# Binding the strands of an Acetobacteraceae cytoskeletal protein

A methionine stood out at this site on the polymer-forming cytoskeletal protein from Acetobacteraceae. Its backbone paired with one strand of the starting 63-residue minibinder, and hydrophobic side chains from two binder strands gathered against it.

Target sequence: MGGPLPASAAPQRPQAPQEAERRTLVVGKGISLQGTVSDAERLVVEGTVESQMIHAHELNISGTGVFKGEVEVENAEVAGVFDGTITARGNLVIRATGRVLGVARCRRLQVEDGGQLSGRMEMLTDNNPPRMGVPAFPSAEPAEV

Starting binder: GPESRAVVPPDSVSMDARIVLRDRRLRIEYIDRDGRERVVRLQLPPGVNSFTMDRDGEIRLIQ

Structure prediction before any mutation:
Amino acid sequence: MGGPLPASAAPQRPQAPQEAERRTLVVGKGISLQGTVSDAERLVVEGTVESQMIHAHELNISGTGVFKGEVEVENAEVAGVFDGTITARGNLVIRATGRVLGVARCRRLQVEDGGQLSGRMEMLTDNNPPRMGVPAFPSAEPAEV
Amino acid sequence: GPESRAVVPPDSVSMDARIVLRDRRLRIEYIDRDGRERVVRLQLPPGVNSFTMDRDGEIRLIQ
Repeated sequence: MGGPLPASAAPQRPQAPQEAERRTLVVGKGISLQGTVSDAERLVVEGTVESQMIHAHELNISGTGVFKGEVEVENAEVAGVFDGTITARGNLVIRATGRVLGVARCRRLQVEDGGQLSGRMEMLTDNNPPRMGVPAFPSAEPAEV
Repeated sequence: GPESRAVVPPDSVSMDARIVLRDRRLRIEYIDRDGRERVVRLQLPPGVNSFTMDRDGEIRLIQ
């Protein structure tokens, strides 16, 4: 007893224009950006970014992408290489080709088969906000210069 | 069984760690709060190719 409600799932009409106002920066494949980015809602890295601190809502590092430096976002998806300090106040997803080196702070970590994280990991909670600490780890991955 | 679940100690909010998932073999190397090196190994079943870890250190298999 207690069957589900009948769901006449008509195909949804294509698209929704709700995302038309996002401020998106794409660093395309083969492009190298050195500097900083302010007020981007979404940053897509297919090339190389080196920056001291970037704030955005969403970070996507594609399989060809390399990010070096510091970033604070709500959600991050890494299919390429991140080297530095990343804070994802929500989810950090490391895709099958992804590597995260250095310091990762996130509320929820997801790793796909093939993904890798090495360095310092901090799991964020409502009662333990992000902080900068001195890493005390042995050199687990010598991705330094 | 319960091999689909493993736990990194929940009182570690910050830890030195290396996490590698390859060929559905999960290896988590970390240093616990006493300074001891620890290793967690978990074989993901076929058809499961990712996991999540939440703030309590609980590992859950997805997909």

All structures here were computed, and every verdict on binding was a prediction from a modeled interface, not a measurement.

Binder strand 1 ran along target Gly114 to Met121, the methionine in question, while binder strand 4 paired with target Leu109, Val111 and Asp113. Each candidate was made from the working design, the best binder up to that point. All mutations were in the binder, and residues numbered above 63 belonged to the target.

## Strand 4 and the loop before strand 1

The first candidate combined D23R, T52I and M53I. Asp23 had made a backbone hydrogen bond to target Asp113, Thr52 had rested against Arg108 and Gln110, and Met53 had paired with Leu109 while touching Met121 and Met123. The predicted effect was negative. The binder could not be placed reliably, leaving no new contacts to explain the loss.

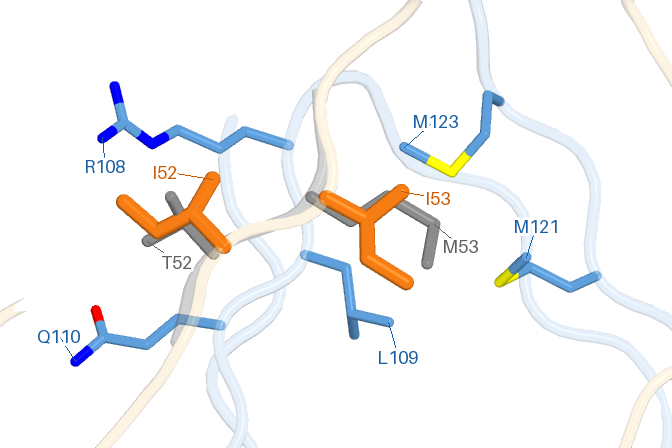
M53I and T52I overlaid on the earlier pose near target Arg108, Gln110, Met121 and Met123, with old side chains gray, new ones orange and target residues blue. Dashes in these pictures mark polar contacts in a single prediction; the text goes by what most predictions agree on, which may be fewer bonds.

V13G, S14L and N49R came next. Val13 had paired with the backbone of target Met123, Ser14 had hydrogen-bonded to Arg120 and Glu122, and Asn49 had paired with Asp113. This candidate scored above the start and became the working design. Leu14 lay against Val103, Met121 and Glu122, and Arg49 kept the backbone bond. Gly13 gave up its pairing, while binder Met53 left Met121 and Ile62 left Gln110. Nonpolar surface buried by leucine may have outweighed those losses, though no mutation was isolated.

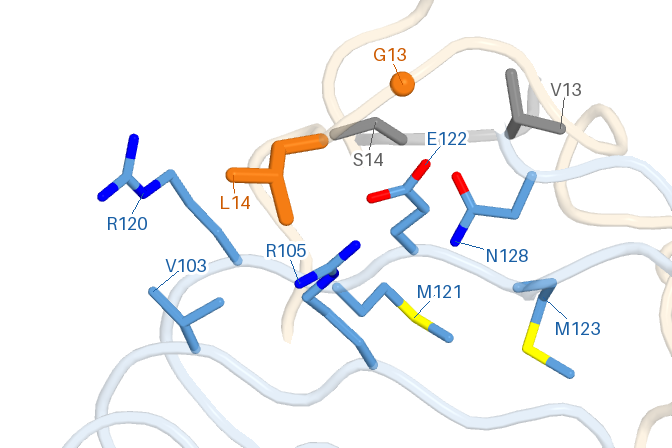
S14L and V13G beside target Val103, Arg120, Met121, Glu122 and Met123.

D11E, R49T and M53L altered an aspartate that grazed target Thr125, the arginine paired with Asp113, and the methionine resting on Met123. Together they were predicted to diminish binding. The binder shifted: Glu11 reached Pro130, Leu53 traded Met123 for Met121, Ala17 left Met121, and Arg55 lost a salt bridge to Asp126. Backbone pairing at 49 and 53 survived, suggesting a problem of side-chain fit.

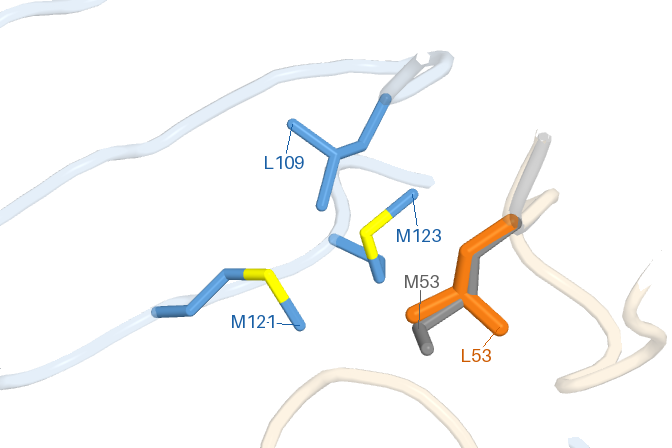
M53L near target Leu109, Met121 and Met123, with the old binder overlaid on the new pose.

Another candidate carried D11V, L14N and A17K. Asp11 had skimmed target Thr125, Leu14 had covered Val103, Met121 and Glu122, and Ala17 had paired with Gly119 while touching Met121. A large predicted loss followed, with no dependable binding geometry. Placing an amide and a charge beside nonpolar Met121 plausibly cost hydration with little in return.

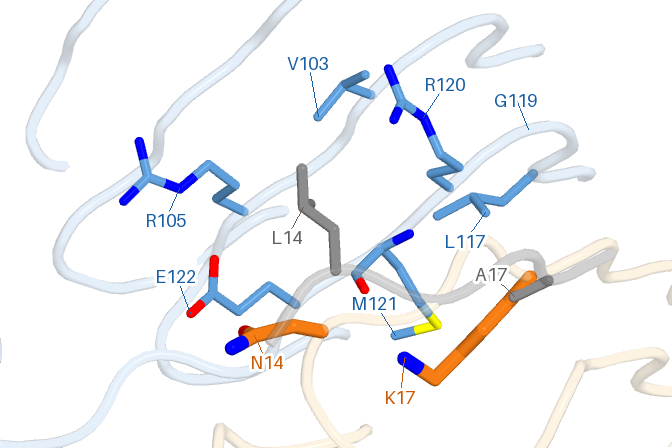
A17K and L14N overlaid on the earlier pose near target Val103, Gly119, Met121 and Glu122.

## Around target Met121 and Arg107

R55M alone replaced the loop arginine that formed a salt bridge with target Asp126. It scored far below the working design. Met55 paired with Arg107 and touched Thr125, but elsewhere binder Met15 lost its backbone bond to Met121, Ile19 left Met121, and Leu14 left Glu122. The new local contacts may have come at the expense of strand 1.

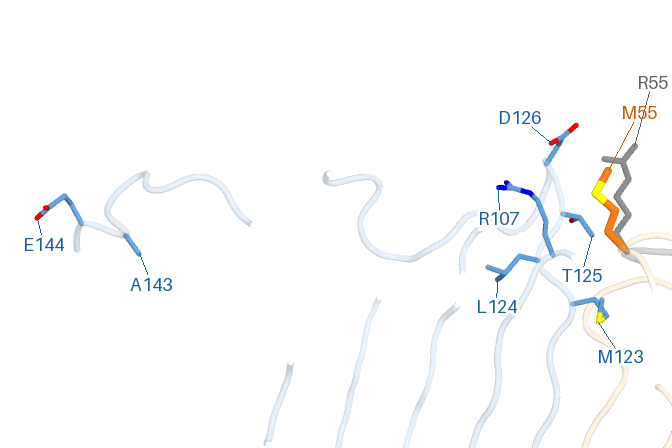
R55M beside target Arg107, Thr125 and Asp126.

A17V enlarged the strand 1 alanine that paired with target Gly119 and touched Met121. The mutation was predicted to boost binding and was carried forward. Val17 kept both contacts and added Arg120, while binder Leu14 gained Arg105. Valine's branched side chain suits strands, and it probably filled the space beside Met121 more completely.

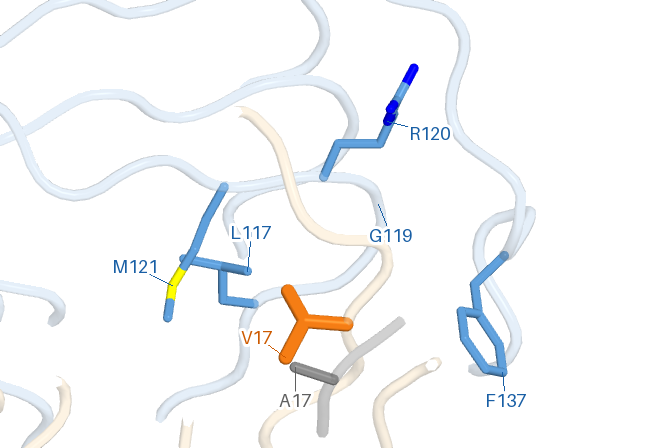
A17V among target Leu117, Gly119, Arg120 and Met121.

I19W and F51L changed both interface strands. Ile19 had paired with target Leu117 and leaned on Met121, and Phe51 had met Val111 through backbone and side chain. The predicted effect was strongly negative, and no trustworthy complex emerged. Tryptophan may have crowded its site, or leucine may have left a gap where the ring had been.

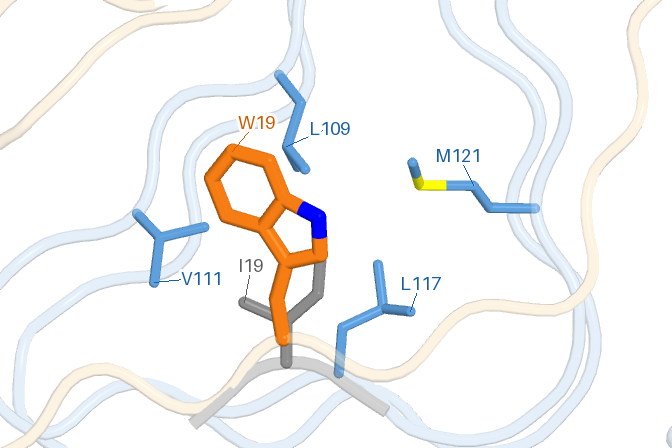
I19W overlaid on the earlier pose near target Leu109, Val111, Leu117 and Met121.

D34N and R55P both fell in loops. Asp34 had no lasting target contact, and Arg55 by now lay against target Thr125. The pair brought a predicted gain and entered the working design. Pro55 settled against Arg107, while Asn34 remained without a partner. Proline may have stiffened the loop after strand 4 in a way flexible methionine could not, although D34N could also have contributed.

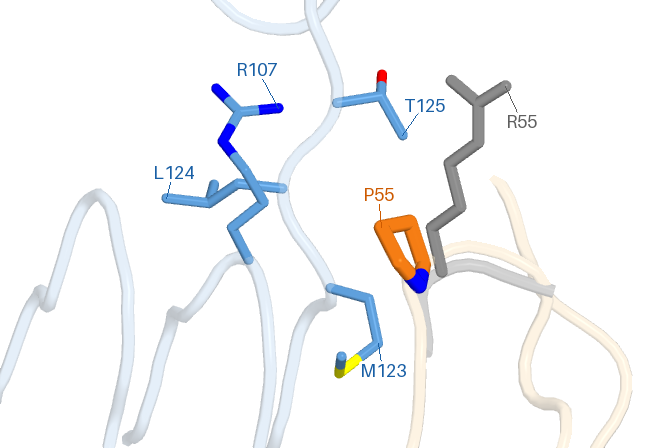
R55P beside target Arg107, Met123, Leu124 and Thr125.

L14W, R49N and D54E followed. Leu14 had nestled among target Val103, Arg105, Arg120, Met121 and Glu122, Arg49 had paired with Asp113, and Asp54 had formed a salt bridge with Arg108. This combination was predicted to diminish binding sharply. The bonds at 49 and 54 persisted, but Trp14 only brushed Arg120 and Met121. Its double ring was perhaps too bulky for the patch leucine had occupied.

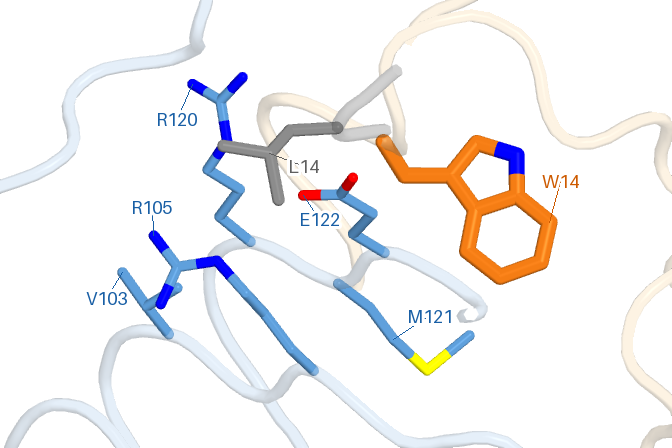
L14W with target Val103, Arg105, Arg120, Met121 and Glu122.

V17H and M53Y introduced rings where Val17 had contacted target Arg120 and Met121, and Met53 had spanned Met121 and Met123. The candidate scored far below the working design. Its position on the target was uncertain, but rigid, partly polar rings plausibly fitted poorly against the target methionines.

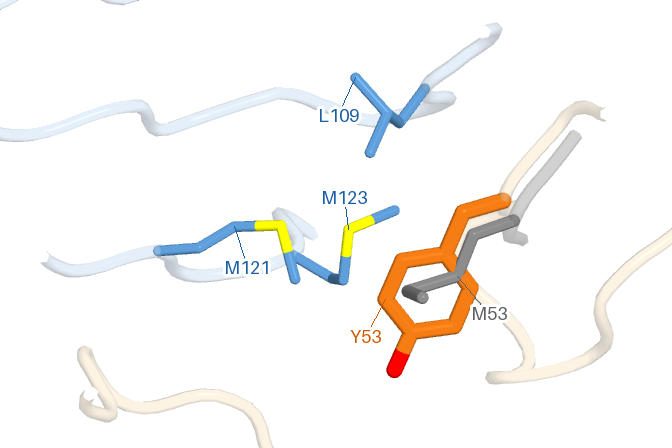
M53Y overlaid on the earlier pose near target Leu109, Met121 and Met123.

## The target's Asp113 turn and the binder's loops

V17K, L21H and R22H all lay on strand 1. Val17 had adjoined target Met121, Leu21 had covered Val111 to Asp113 while pairing with Gly114 and Gly115, and Arg22 had only skirted that turn. The predicted loss was large, and modeling gave no reliable placement. As with the earlier lysine and histidine at 17, polar groups in nonpolar positions were a possible cause.

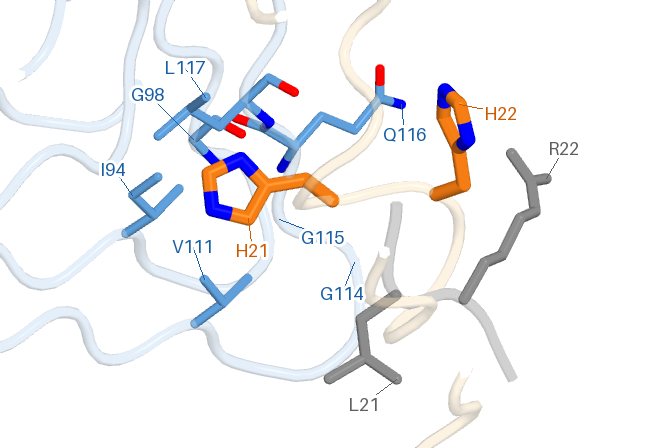
L21H and R22H overlaid on the earlier pose near target Val111, Gly114, Gly115 and Leu117.

D56N neutralized a loop aspartate with no persistent target contact. Its predicted effect was strongly negative. Asn56 found no partner either, but the binder shifted, bringing Thr52 against target Arg108 and drawing Leu14 off Val103 and Arg120. The aspartate may have supported the loop's shape; local contacts did not explain the result.

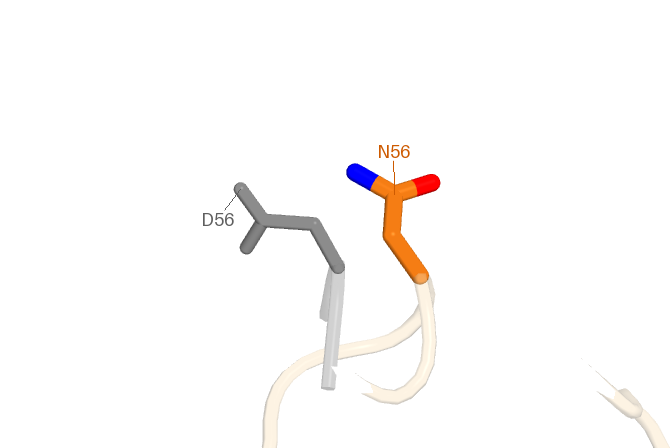
D56N, with no target residue near enough to be drawn.

R24Q and R49E replaced two arginines that made backbone hydrogen bonds to target Asp113. This candidate scored far below the working design. Both bonds remained, while binder Thr52 gained Arg108 and Leu14 lost Val103. Removing positive charges and adding a negative one near acidic Glu112 and Asp113 probably worsened the electrostatic match.

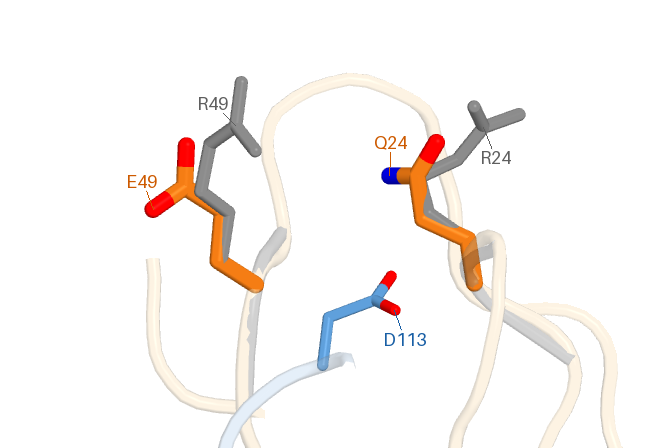
R49E and R24Q near target Asp113, with the old binder overlaid on the new pose.

V8L lengthened a loop residue that had no regular contact with the target. The result was a predicted loss. Leu8 made only glancing contact with target Met121, which offered no clear explanation.

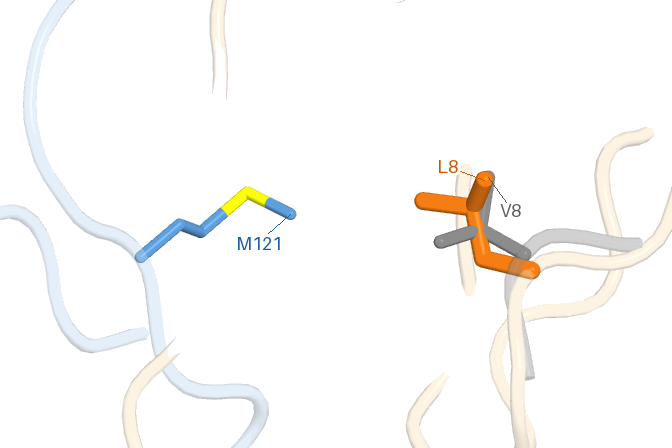
V8L near target Met121.

F51M exchanged the strand 4 phenylalanine that paired with and rested on target Val111. On its own, it was predicted to diminish binding greatly. Met51 retained both interactions, although binder Leu14 lost Glu122. A flexible chain probably supported this region less well than a broad, rigid ring, consistent with the earlier candidate containing F51L.

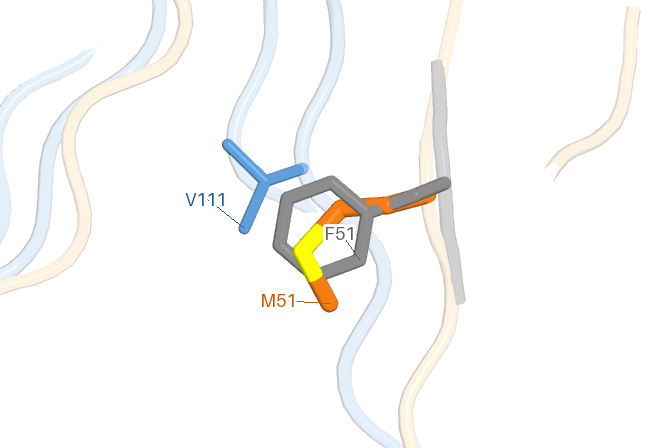
F51M beside target Val111.

## Strand 1 and the edges of the interface

S12V, L21F and D23L were tried together. Ser12 had lacked a stable target contact, Leu21 had lain along target Val111 to Asp113, and Asp23 had made a backbone bond to Asp113. A large predicted loss resulted. Phe21 and Leu23 preserved those contacts and Val12 added none, but binder Val20 lost Gln116. The larger ring may have nudged strand 1, or the loop may have needed its aspartate.

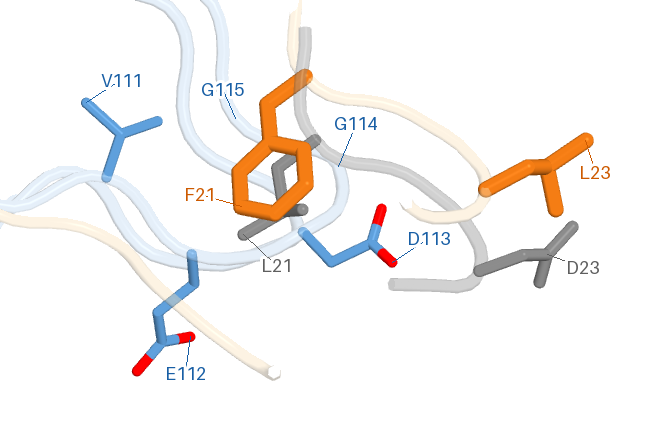
L21F and D23L along target Val111, Glu112, Asp113, Gly114 and Gly115.

V7R, D16E and E37P changed peripheral positions. Asp16 had lightly touched target Gly119 and Arg120, while Val7 and Glu37 had no consistent target partner. The predicted effect was positive, and all three were kept. Glu16 remained as marginal as Asp16, Arg7 and Pro37 made no lasting contact, and binder Leu14 lost Glu122. The contacts did not account for the gain.

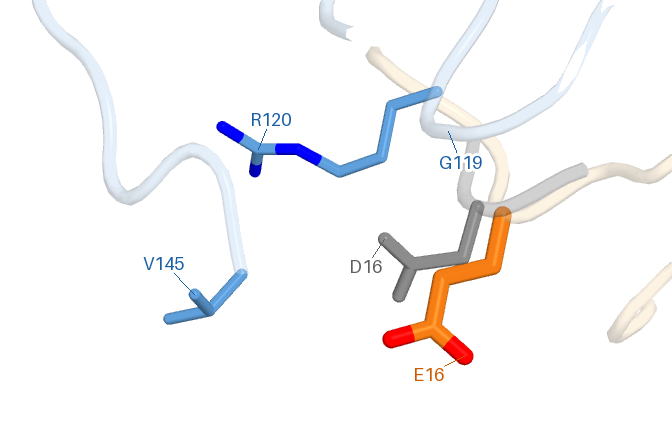
D16E near target Gly119, Arg120 and Val145.

## The whole interface

That last candidate was the best overall and scored far above the start, with a confidently modeled interface. It carried V7R, V13G, S14L, D16E, A17V, D34N, E37P, N49R and R55P.

Final binder: GPESRARVPPDSGLMEVRIVLRDRRLRIEYIDRNGRPRVVRLQLPPGVRSFTMDPDGEIRLIQ

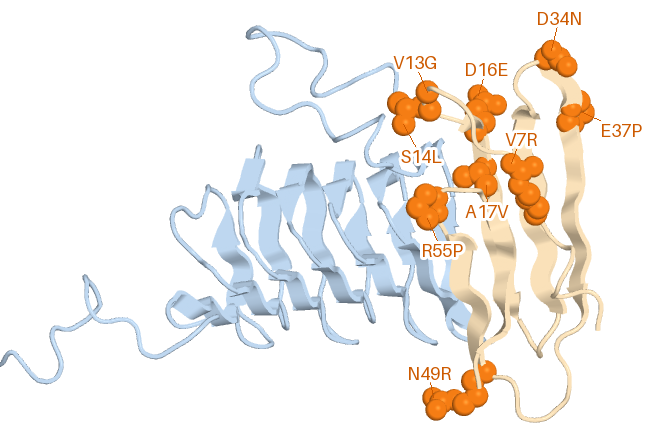
The final complex, with the target pale blue, the binder pale orange and side chains that differ from the start as orange spheres.

The predictions favored two binder strands paired with the target's backbone, through positions 15, 17, 19 and 21 on one and 49, 51 and 53 on the other. Around target Met121 they preferred moderately sized nonpolar side chains: Leu14, Val17, Ile19 and Met53, with valine the only gain shown in isolation. Near target Val111 they favored Leu21 and the ring of Phe51. Arginine at 49 beside the acidic turn and proline at 55 against Arg107 also appeared suitable, though both arrived alongside other mutations.

The predictions argued against bulky rings at 14, 19, 21 or 53, polar replacements at 14, 17 or 21, and added negative charge near target Asp113, all on evidence from combined mutations. Single mutations gave firmer grounds to avoid methionine at 51 or 55 and to retain binder Val8 and Asp56, even though neither had a steady hold on the target.